Designing a nanobody against a Nitrosomonas prophage protein

The surface this binder covers is built mainly from two loops. One offers a phenylalanine and an asparagine, the other a run of glutamate, proline and methionine. They belong to the target, the Mu-like prophage FluMu N-terminal domain-containing protein from Nitrosomonas. All structures and binding outcomes here come from computation, and none has been measured.

Target sequence: MATKTEKTTEAENESSAKPKVKALRVRAFNDHFRRAGITFNKEEQIIKLIDLTTEQITQIKSEPMLAVSEIETDE

Starting nanobody (VHH): QVQLQESGGGLVQAGGSLRLSCATSTHISSIFAVAWFRQAPGKEREFVAVLVIRAGRTDYANSVKNRFTISRDNAKNTVYLQMNSLKPEDTAVYYCAATLSPEYFDWDDDTANWGQGTQVTVSS

Backbone model:
């Protein structure tokens, strides 16, 4: 019976949505790899899409030296 | 989908050379990029080299730069990895991988196709 309260609470709380932003999780195969004006390293970076131009996003996503995934994160 | 078959692995003395082949089931001009990765026992798989087919661009992991060369033979639909000055730390299973699209790029995703691997063993 507790699951009904959680379900109802989640549905009603969704009406006051918290902002979610899309981001790229990016890791380079070499340290100090530059692409799209950004330096990447073997440790991953999280870069919000709002901080990138459309051209930078295309350059990063199509770069074979970068491991890229799209994620959602809190502002 | 592209099927990939690696060959050319084997046992070689330190300081020696070996050439790996990655045969593709489709015309190589239809492939965006081919990369080599390797995995040693107890270690995570690591990047070795990549060839962007149409651009002719090559890139290498820093650990193999100046010792390894990636190349291709269009007539044979084959990508090669020439490995010179081999070291015991180069011992691994070597895999080739290919992707057909430049628009999203994740070697670990279903958009990339992988071979079964070929063993390279470098003795000291």
């Amino acid at each position: 019976m507790a699951t009904k309260t959680e379900k109802t609470t989640e549905a009603e709380n969704e009406s006051s949505a918290k902002p979610k932003v899309k981001a790229l999780r990016v890791r380079a195969f070499n340290d100090h790899f530059r692409r799209a004006g950004i330096t990447f390293n073997k440790e991953e970076q999280i870069i919000k899409l709002i901080d990138l131009t459309t051209e930078q996003i295309t350059q990063i996503k199509s770069e074979p030296m970068l491991a890229v995934s799209e994620i959602e994160t809190d502002e | 989908q592209v099927q990939l078959q690696e060959s050319g692995g084997g046992l070689v003395q330190a300081g020696g050379s070996l050439r790996l082949s990655c045969a593709t089931s489709t015309h190589i001009s239809s492939i965006f990029a081919v990369a080599w990765f390797r995995q040693a026992p107890g270690k995570e798989r690591e990047f070795v080299a990549v060839l962007v087919i149409r651009a002719g661009r090559t890139d290498y992991a820093n650990s193999v730069k100046n010792r390894f060369t990636i190349s291709r033979d269009n007539a044979k639909n084959t990508v090669y990895l020439q490995m010179n000055s081999l070291k015991p730390e180069d011992t691994a299973v070597y895999y080739c991988a290919a992707t057909l699209s430049p628009e999203y790029f994740d070697w670990d995703d279903d958009t990339a196709n992988w071979g079964q691997g070929t063993q390279v063993t470098v003795s000291s």

Numbering runs sequentially along each chain, without an antibody scheme, and residues belong to the binder unless marked as the target's. At the start, framework residues F37 and F47 rest against target F29, while Y60 and N62 make backbone hydrogen bonds to target N30. The binding loops CDR2 and CDR3 meet the stretch from target E63 to M65. Each step makes substitutions in the parent sequence, meaning the best design so far.

1. R57→K and F105→Y. Judged against the parent sequence, this variant's predicted hold on the target is much looser. In the parent, R57 in CDR2 forms a salt bridge with target E63, and F105 in CDR3 lies against target P64. The variant cannot be placed reliably. Lysine keeps the charge but lacks arginine's broad hydrogen-bonding head, and tyrosine adds a polar hydroxyl, so either seemingly mild change could be responsible.

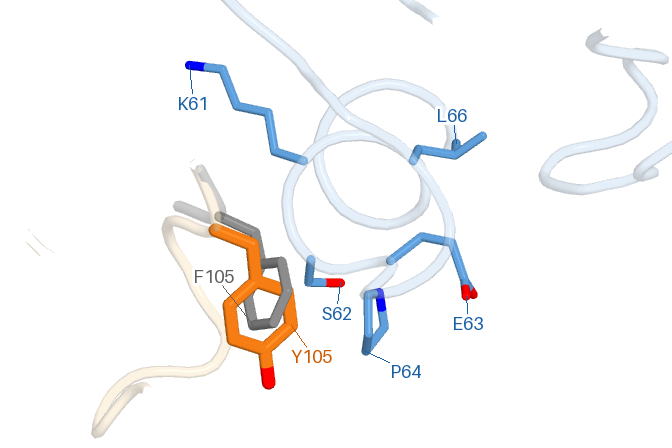
F105→Y with the variant overlaid on the parent's pose, showing the old side chain in gray, the new in orange, and target K61, S62, E63, P64 and L66 in blue. Only one of the repeated predictions is pictured each time, with dashes for its possible hydrogen bonds; the discussion ignores those that don't recur across predictions.

2. F32→M with E103→L is a large predicted loss for binding. F32 in CDR1 only grazes target S62 and P64, and methionine keeps no stable contact. Position 103 in CDR3 brushes target K61 with either side chain. The binder shifts and gains packing elsewhere, including Y104 against target V68, so the contacts do not readily explain the loss.

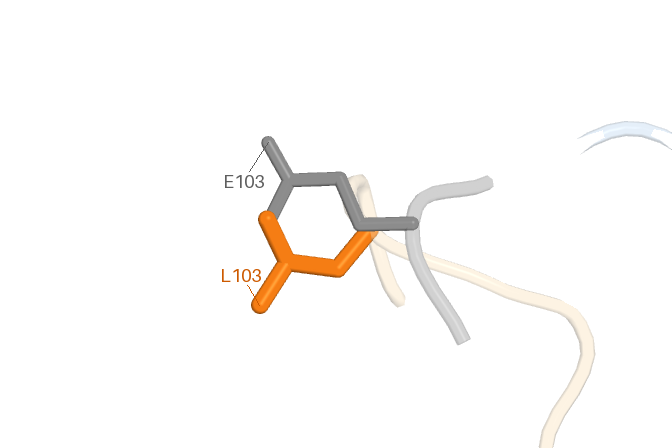
E103→L, with the old binder overlaid on the new pose and no target residue near enough to draw.

3. F32→Y and R57→L versus the parent sequence: the predicted advantage goes to the parent, by a wide margin. No dependable bound arrangement emerges. Leucine cannot replace the salt bridge from R57 to target E63, which seems a likelier cost than altering the faint contacts of F32, though the two effects are not separated.

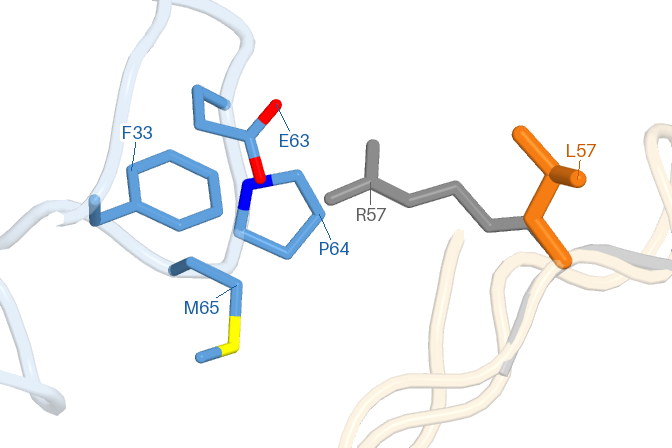
R57→L overlaid on the parent's pose, beside target F33, E63, P64 and M65.

4. Here is what V52→Y, R57→Y and P102→L do to this binder: they sharply lower its predicted affinity. In the parent, V52 in CDR2 just reaches target P64, and P102 in CDR3 just reaches target S62. The variant's placement is uncertain. It lacks the charge that pairs with target E63, and added bulk or the loss of proline's backbone constraint may also matter.

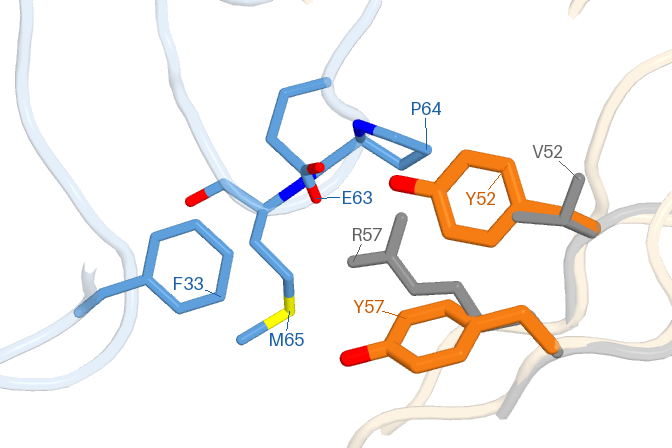
R57→Y and V52→Y overlaid on the parent's pose, near target F33, E63, P64 and M65.

5. For R57→V, P102→N and F105→K, the computed result is far weaker binding. The variant finds no convincing position on the target. Valine cannot form a salt bridge with target E63, and lysine puts a charge where a ring met the nonpolar target P64. Both are plausible costs, alongside the change to the lightly touching P102.

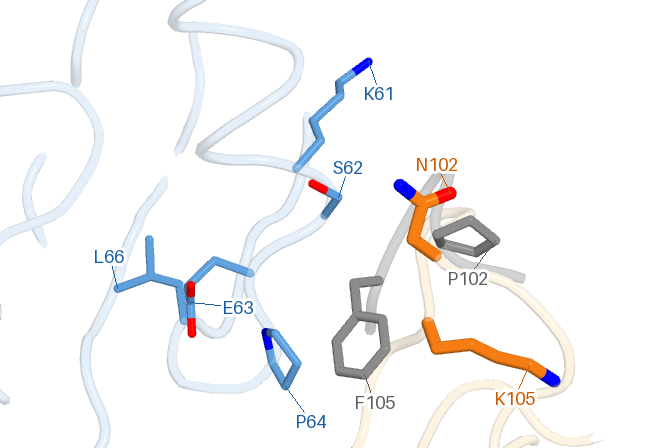
F105→K and P102→N overlaid on the parent's pose, with target K61 through P64 and L66.

6. In the variant with P102→W, F105→K and W107→M, the modelled bond with the target is much weaker than in the parent sequence. W107 in CDR3 does double duty in the parent, leaning on target F29 and hydrogen bonding to the backbone of target P64. Methionine has neither the ring nor its NH donor, and the ring at 105 disappears too. No trustworthy pose results, which suggests that keeping R57 is not enough.

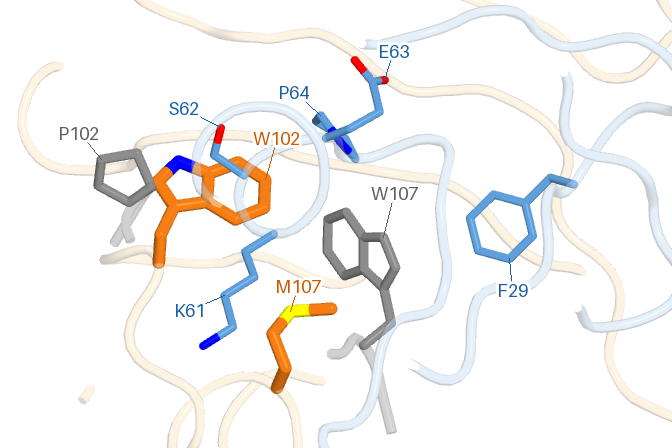
P102→W and W107→M overlaid on the parent's pose, with target F29 and K61 through P64.

7. V52→A, R57→H and D106→E. Compared with the parent sequence, the variant's expected grip is far looser. V52 and D106 make only glancing contact with target P64 and V68, respectively, while R57 pairs with target E63. Histidine is shorter than arginine and mostly neutral, so a lost salt bridge is a reasonable guess, but the complex is too uncertain to confirm it.

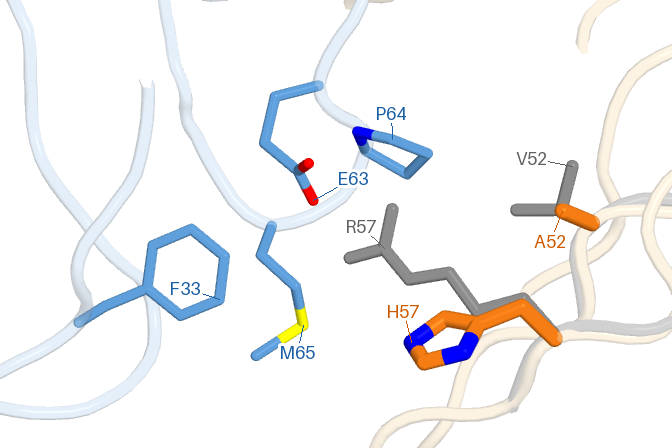
R57→H and V52→A overlaid on the parent's pose, near target F33, E63, P64 and M65.

8. D59→F with P102→A is a heavy loss for computed binding. D59 in CDR2 touches target M65 and sits near the like-charged target E63. Phenylalanine removes that repulsion and covers target P64 and M65, while A102 loses touch with the target. The binder moves, and although D108 gains a salt bridge to target R27, the R57 salt bridge and W107 hydrogen bond both break. The new contacts apparently fail to repay those losses.

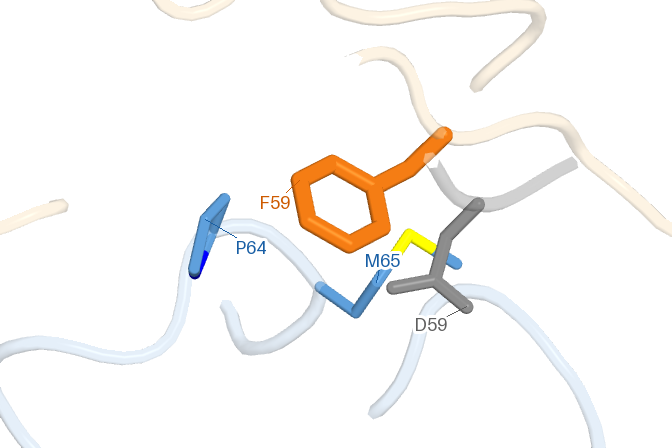
D59→F beside target P64 and M65.

9. I31→L and R54→S versus the parent sequence: the predicted advantage goes to the variant. Neither position 31 in CDR1 nor 54 in CDR2 has a lasting target contact, before or after. Elsewhere, F32 and W107 settle against target P64 as V50 leaves it. The effect may be indirect, through the shape of the loops, but the contacts do not establish a cause. Both substitutions are carried forward.

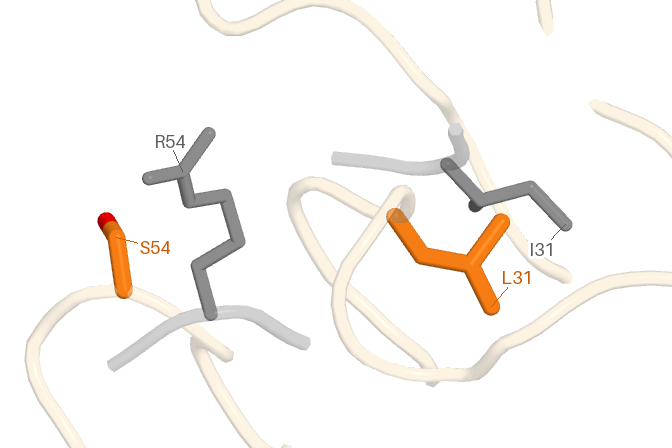
I31→L and R54→S, with no target residue close enough to draw.

10. Here is what F32→Y, Y104→F and D110→G do: they raise predicted affinity. Y32 keeps a ring against target P64 and adds a hydrogen bond to the backbone of target S62, a role suited to its hydroxyl. In CDR3, Y104 lay against target K61, whereas the less polar F104 lies against target E63 and P64. Position 110 has no steady contact either way. F105 also gains a backbone-to-backbone hydrogen bond with target V68, and D106 meets target A67. This closer fit may explain the gain, though no single substitution can claim it. All three enter the parent sequence.

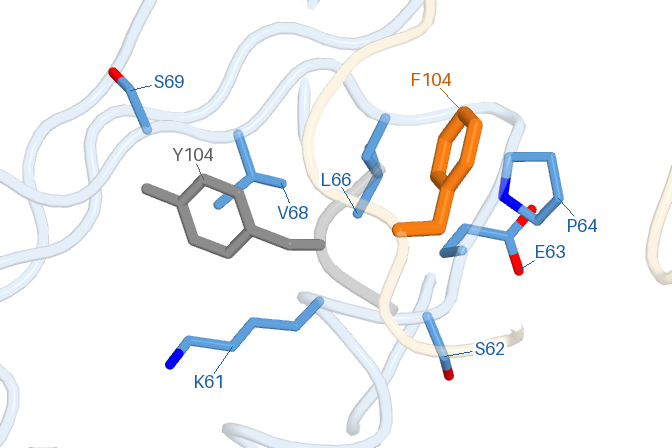
Y104→F among target K61 through P64, L66, V68 and S69.

11. For Y32→V, D59→E and D106→R, computation gives much weaker binding. Valine loses both the hydrogen bond to target S62 and the packing on target P64. E59 still touches target M65, but R106 leaves target A67 and only skims target K61. The binder shifts and F104 comes off target P64, so poorer coverage of that proline probably contributes.

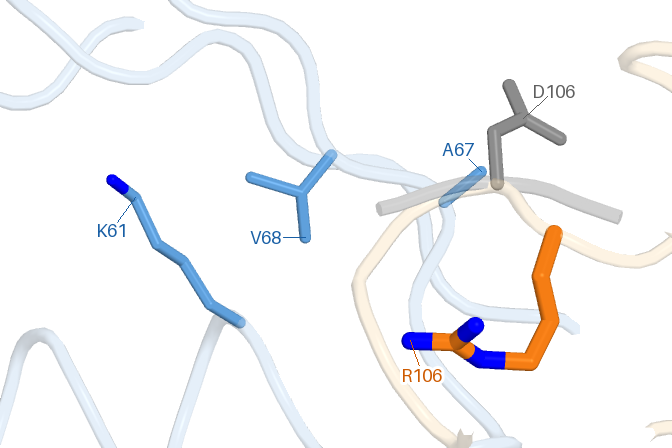
D106→R with target K61, A67 and V68.

12. With Y32→I, F104→L and W107→F, the predicted bond with the target is far weaker than in the parent sequence. All three original rings press on target P64, and the variant has no reliable docking position. The replacements remain hydrophobic but are smaller and offer no side-chain hydrogen bonds, suggesting that nonpolar character alone does not satisfy this site.

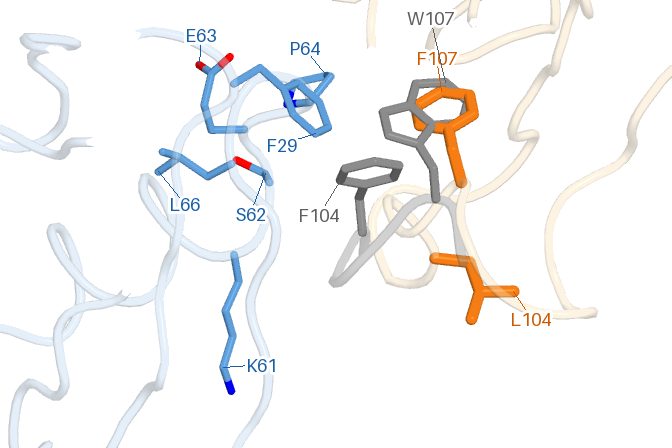
F104→L and W107→F overlaid on the parent's pose, with target F29, K61 through P64 and L66.

13. P102→L and W107→R. Judged against the parent sequence, the modelled hold is much looser. P102 only brushes target K61 and S62, whereas W107 spans target F29 and P64. Arginine can donate hydrogen bonds, but its charge probably suits these nonpolar neighbors poorly. The variant's own contacts cannot be assigned with confidence.

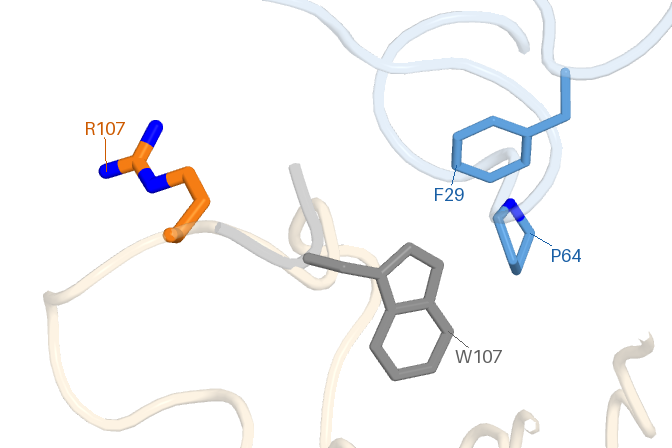
W107→R overlaid on the parent's pose, beside target F29 and P64.

14. V50→Y, F104→L and D106→W together are a large predicted loss for binding. In the parent, V50 in CDR2 meets target M65, F104 meets target E63 and P64, and D106 meets target A67. No clear binding mode remains. Large rings at 50 and 106 may crowd the interface, while leucine gives up the flat face of F104.

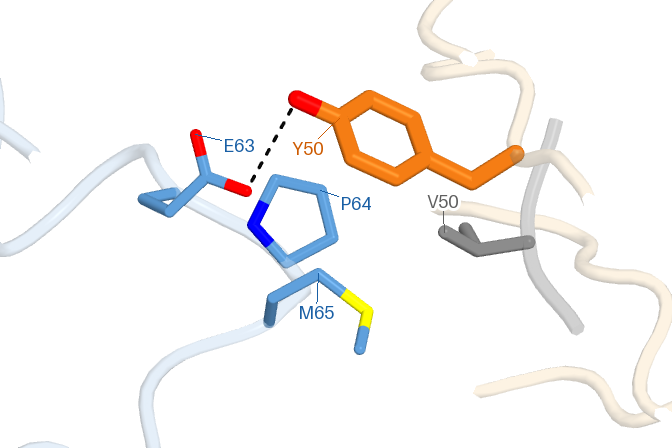
V50→Y near target E63, P64 and M65.

15. A33→F, F105→W and D106→S versus the parent sequence: the computed advantage lies with the parent. F33 in CDR1 rests on target P64, which alanine hardly reached. W105 lies against target E63 and P64, giving up the packing of F105 on target K61 and V68 and its backbone bond to the latter. S106 leaves target A67, and Y32 loses its hydrogen bond. These losses seem to outweigh the new packing and a salt bridge from D108 to target R27.

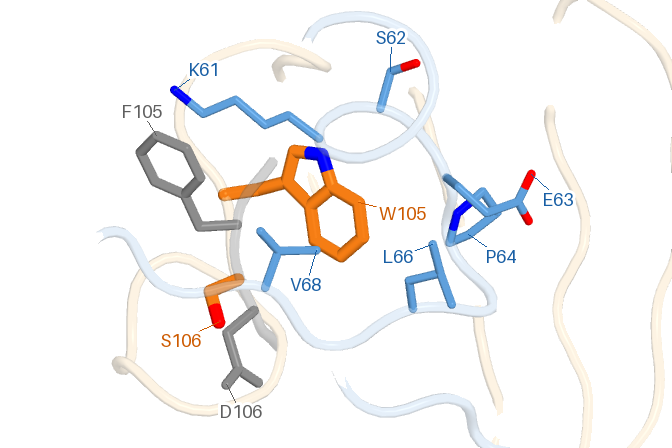
F105→W and D106→S, with the old binder overlaid on the new pose, near target K61 through P64, L66 and V68.

16. Here is what R57→N and F104→S do: they greatly lower expected affinity. In this parent, R57 sits near the like-charged target R35 while pairing with target E63. Neutral asparagine would remove both repulsion and attraction, and serine is probably too small to cover target E63 and P64 as F104 does. The variant cannot be positioned with any assurance.

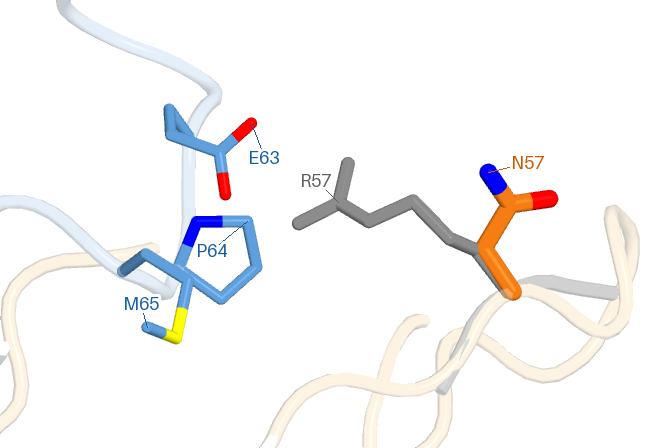
R57→N overlaid on the parent's pose, beside target E63, P64 and M65.

17. For Y32→N, A33→L and D59→E, the computed result is far weaker binding. L33 reaches target P64 and E59 stays on target M65, but N32 keeps neither of tyrosine's contacts, perhaps because it is too short. F104 also leaves target P64, and D106 leaves target A67. Fresh packing elsewhere apparently does not compensate.

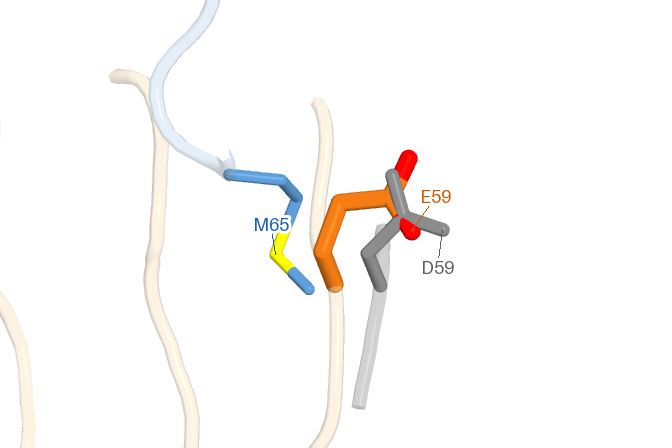
D59→E beside target M65.

18. In the variant with Y32→F, A33→G and D106→E, the predicted bond is much weaker than in the parent sequence. Neither F32 nor G33 holds a steady contact, and E106 trades packing on target A67 for a light touch on target V68. This fits a role for the Y32 hydroxyl, although glycine's flexibility or the longer acid could also be responsible.

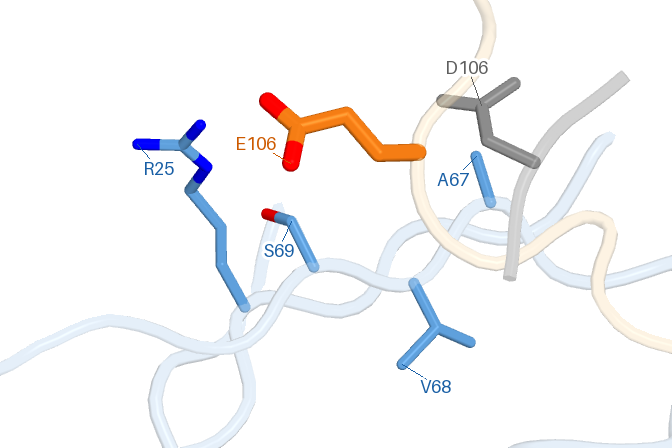
D106→E with target R25, A67, V68 and S69.

The best design overall comes from step 10 and carries I31→L, F32→Y, R54→S, Y104→F and D110→G. It is predicted to bind far better than the start, and its interface is modelled with confidence.

Final sequence: QVQLQESGGGLVQAGGSLRLSCATSTHISSLYAVAWFRQAPGKEREFVAVLVISAGRTDYANSVKNRFTISRDNAKNTVYLQMNSLKPEDTAVYYCAATLSPEFFDWDDGTANWGQGTQVTVSS

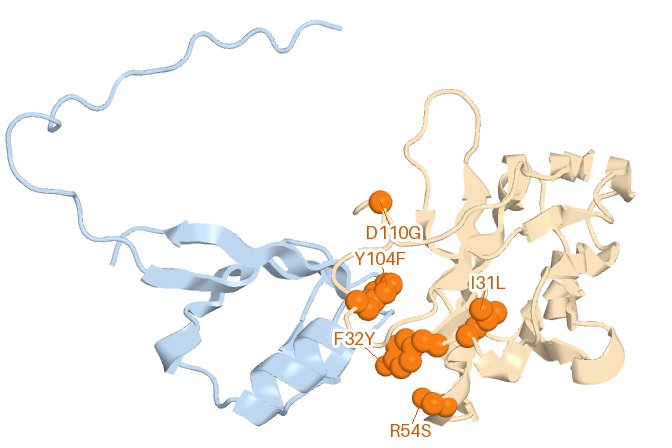
The whole final complex, with the target in pale blue, the binder in pale orange and side chains that differ from the start as orange spheres.

The predictions favor aromatic rings around the target's nonpolar loop residues: Y32, F104 and W107 on target P64, and F37, F47 and W107 on target F29. Compact V50 and V52 fill in against target M65 and P64. Polar contacts appear to set the alignment. Y32 and W107 donate hydrogen bonds to the backbone of target S62 and P64, the F105 backbone pairs with target V68, Y60 and N62 hold target N30, and R57 forms a salt bridge with target E63. Short aspartates at 59 and 106 remain the favored partners for target M65 and A67.

The predictions disfavor variants that replace R57, even with lysine, or that exchange F105 or W107, remove the rings at 32 or 104, or add bulk at 50 or 106. Because every step changes several residues and the framework is never varied, these preferences are inferences. They argue against buying extra packing at the price of the existing salt bridge and hydrogen bonds.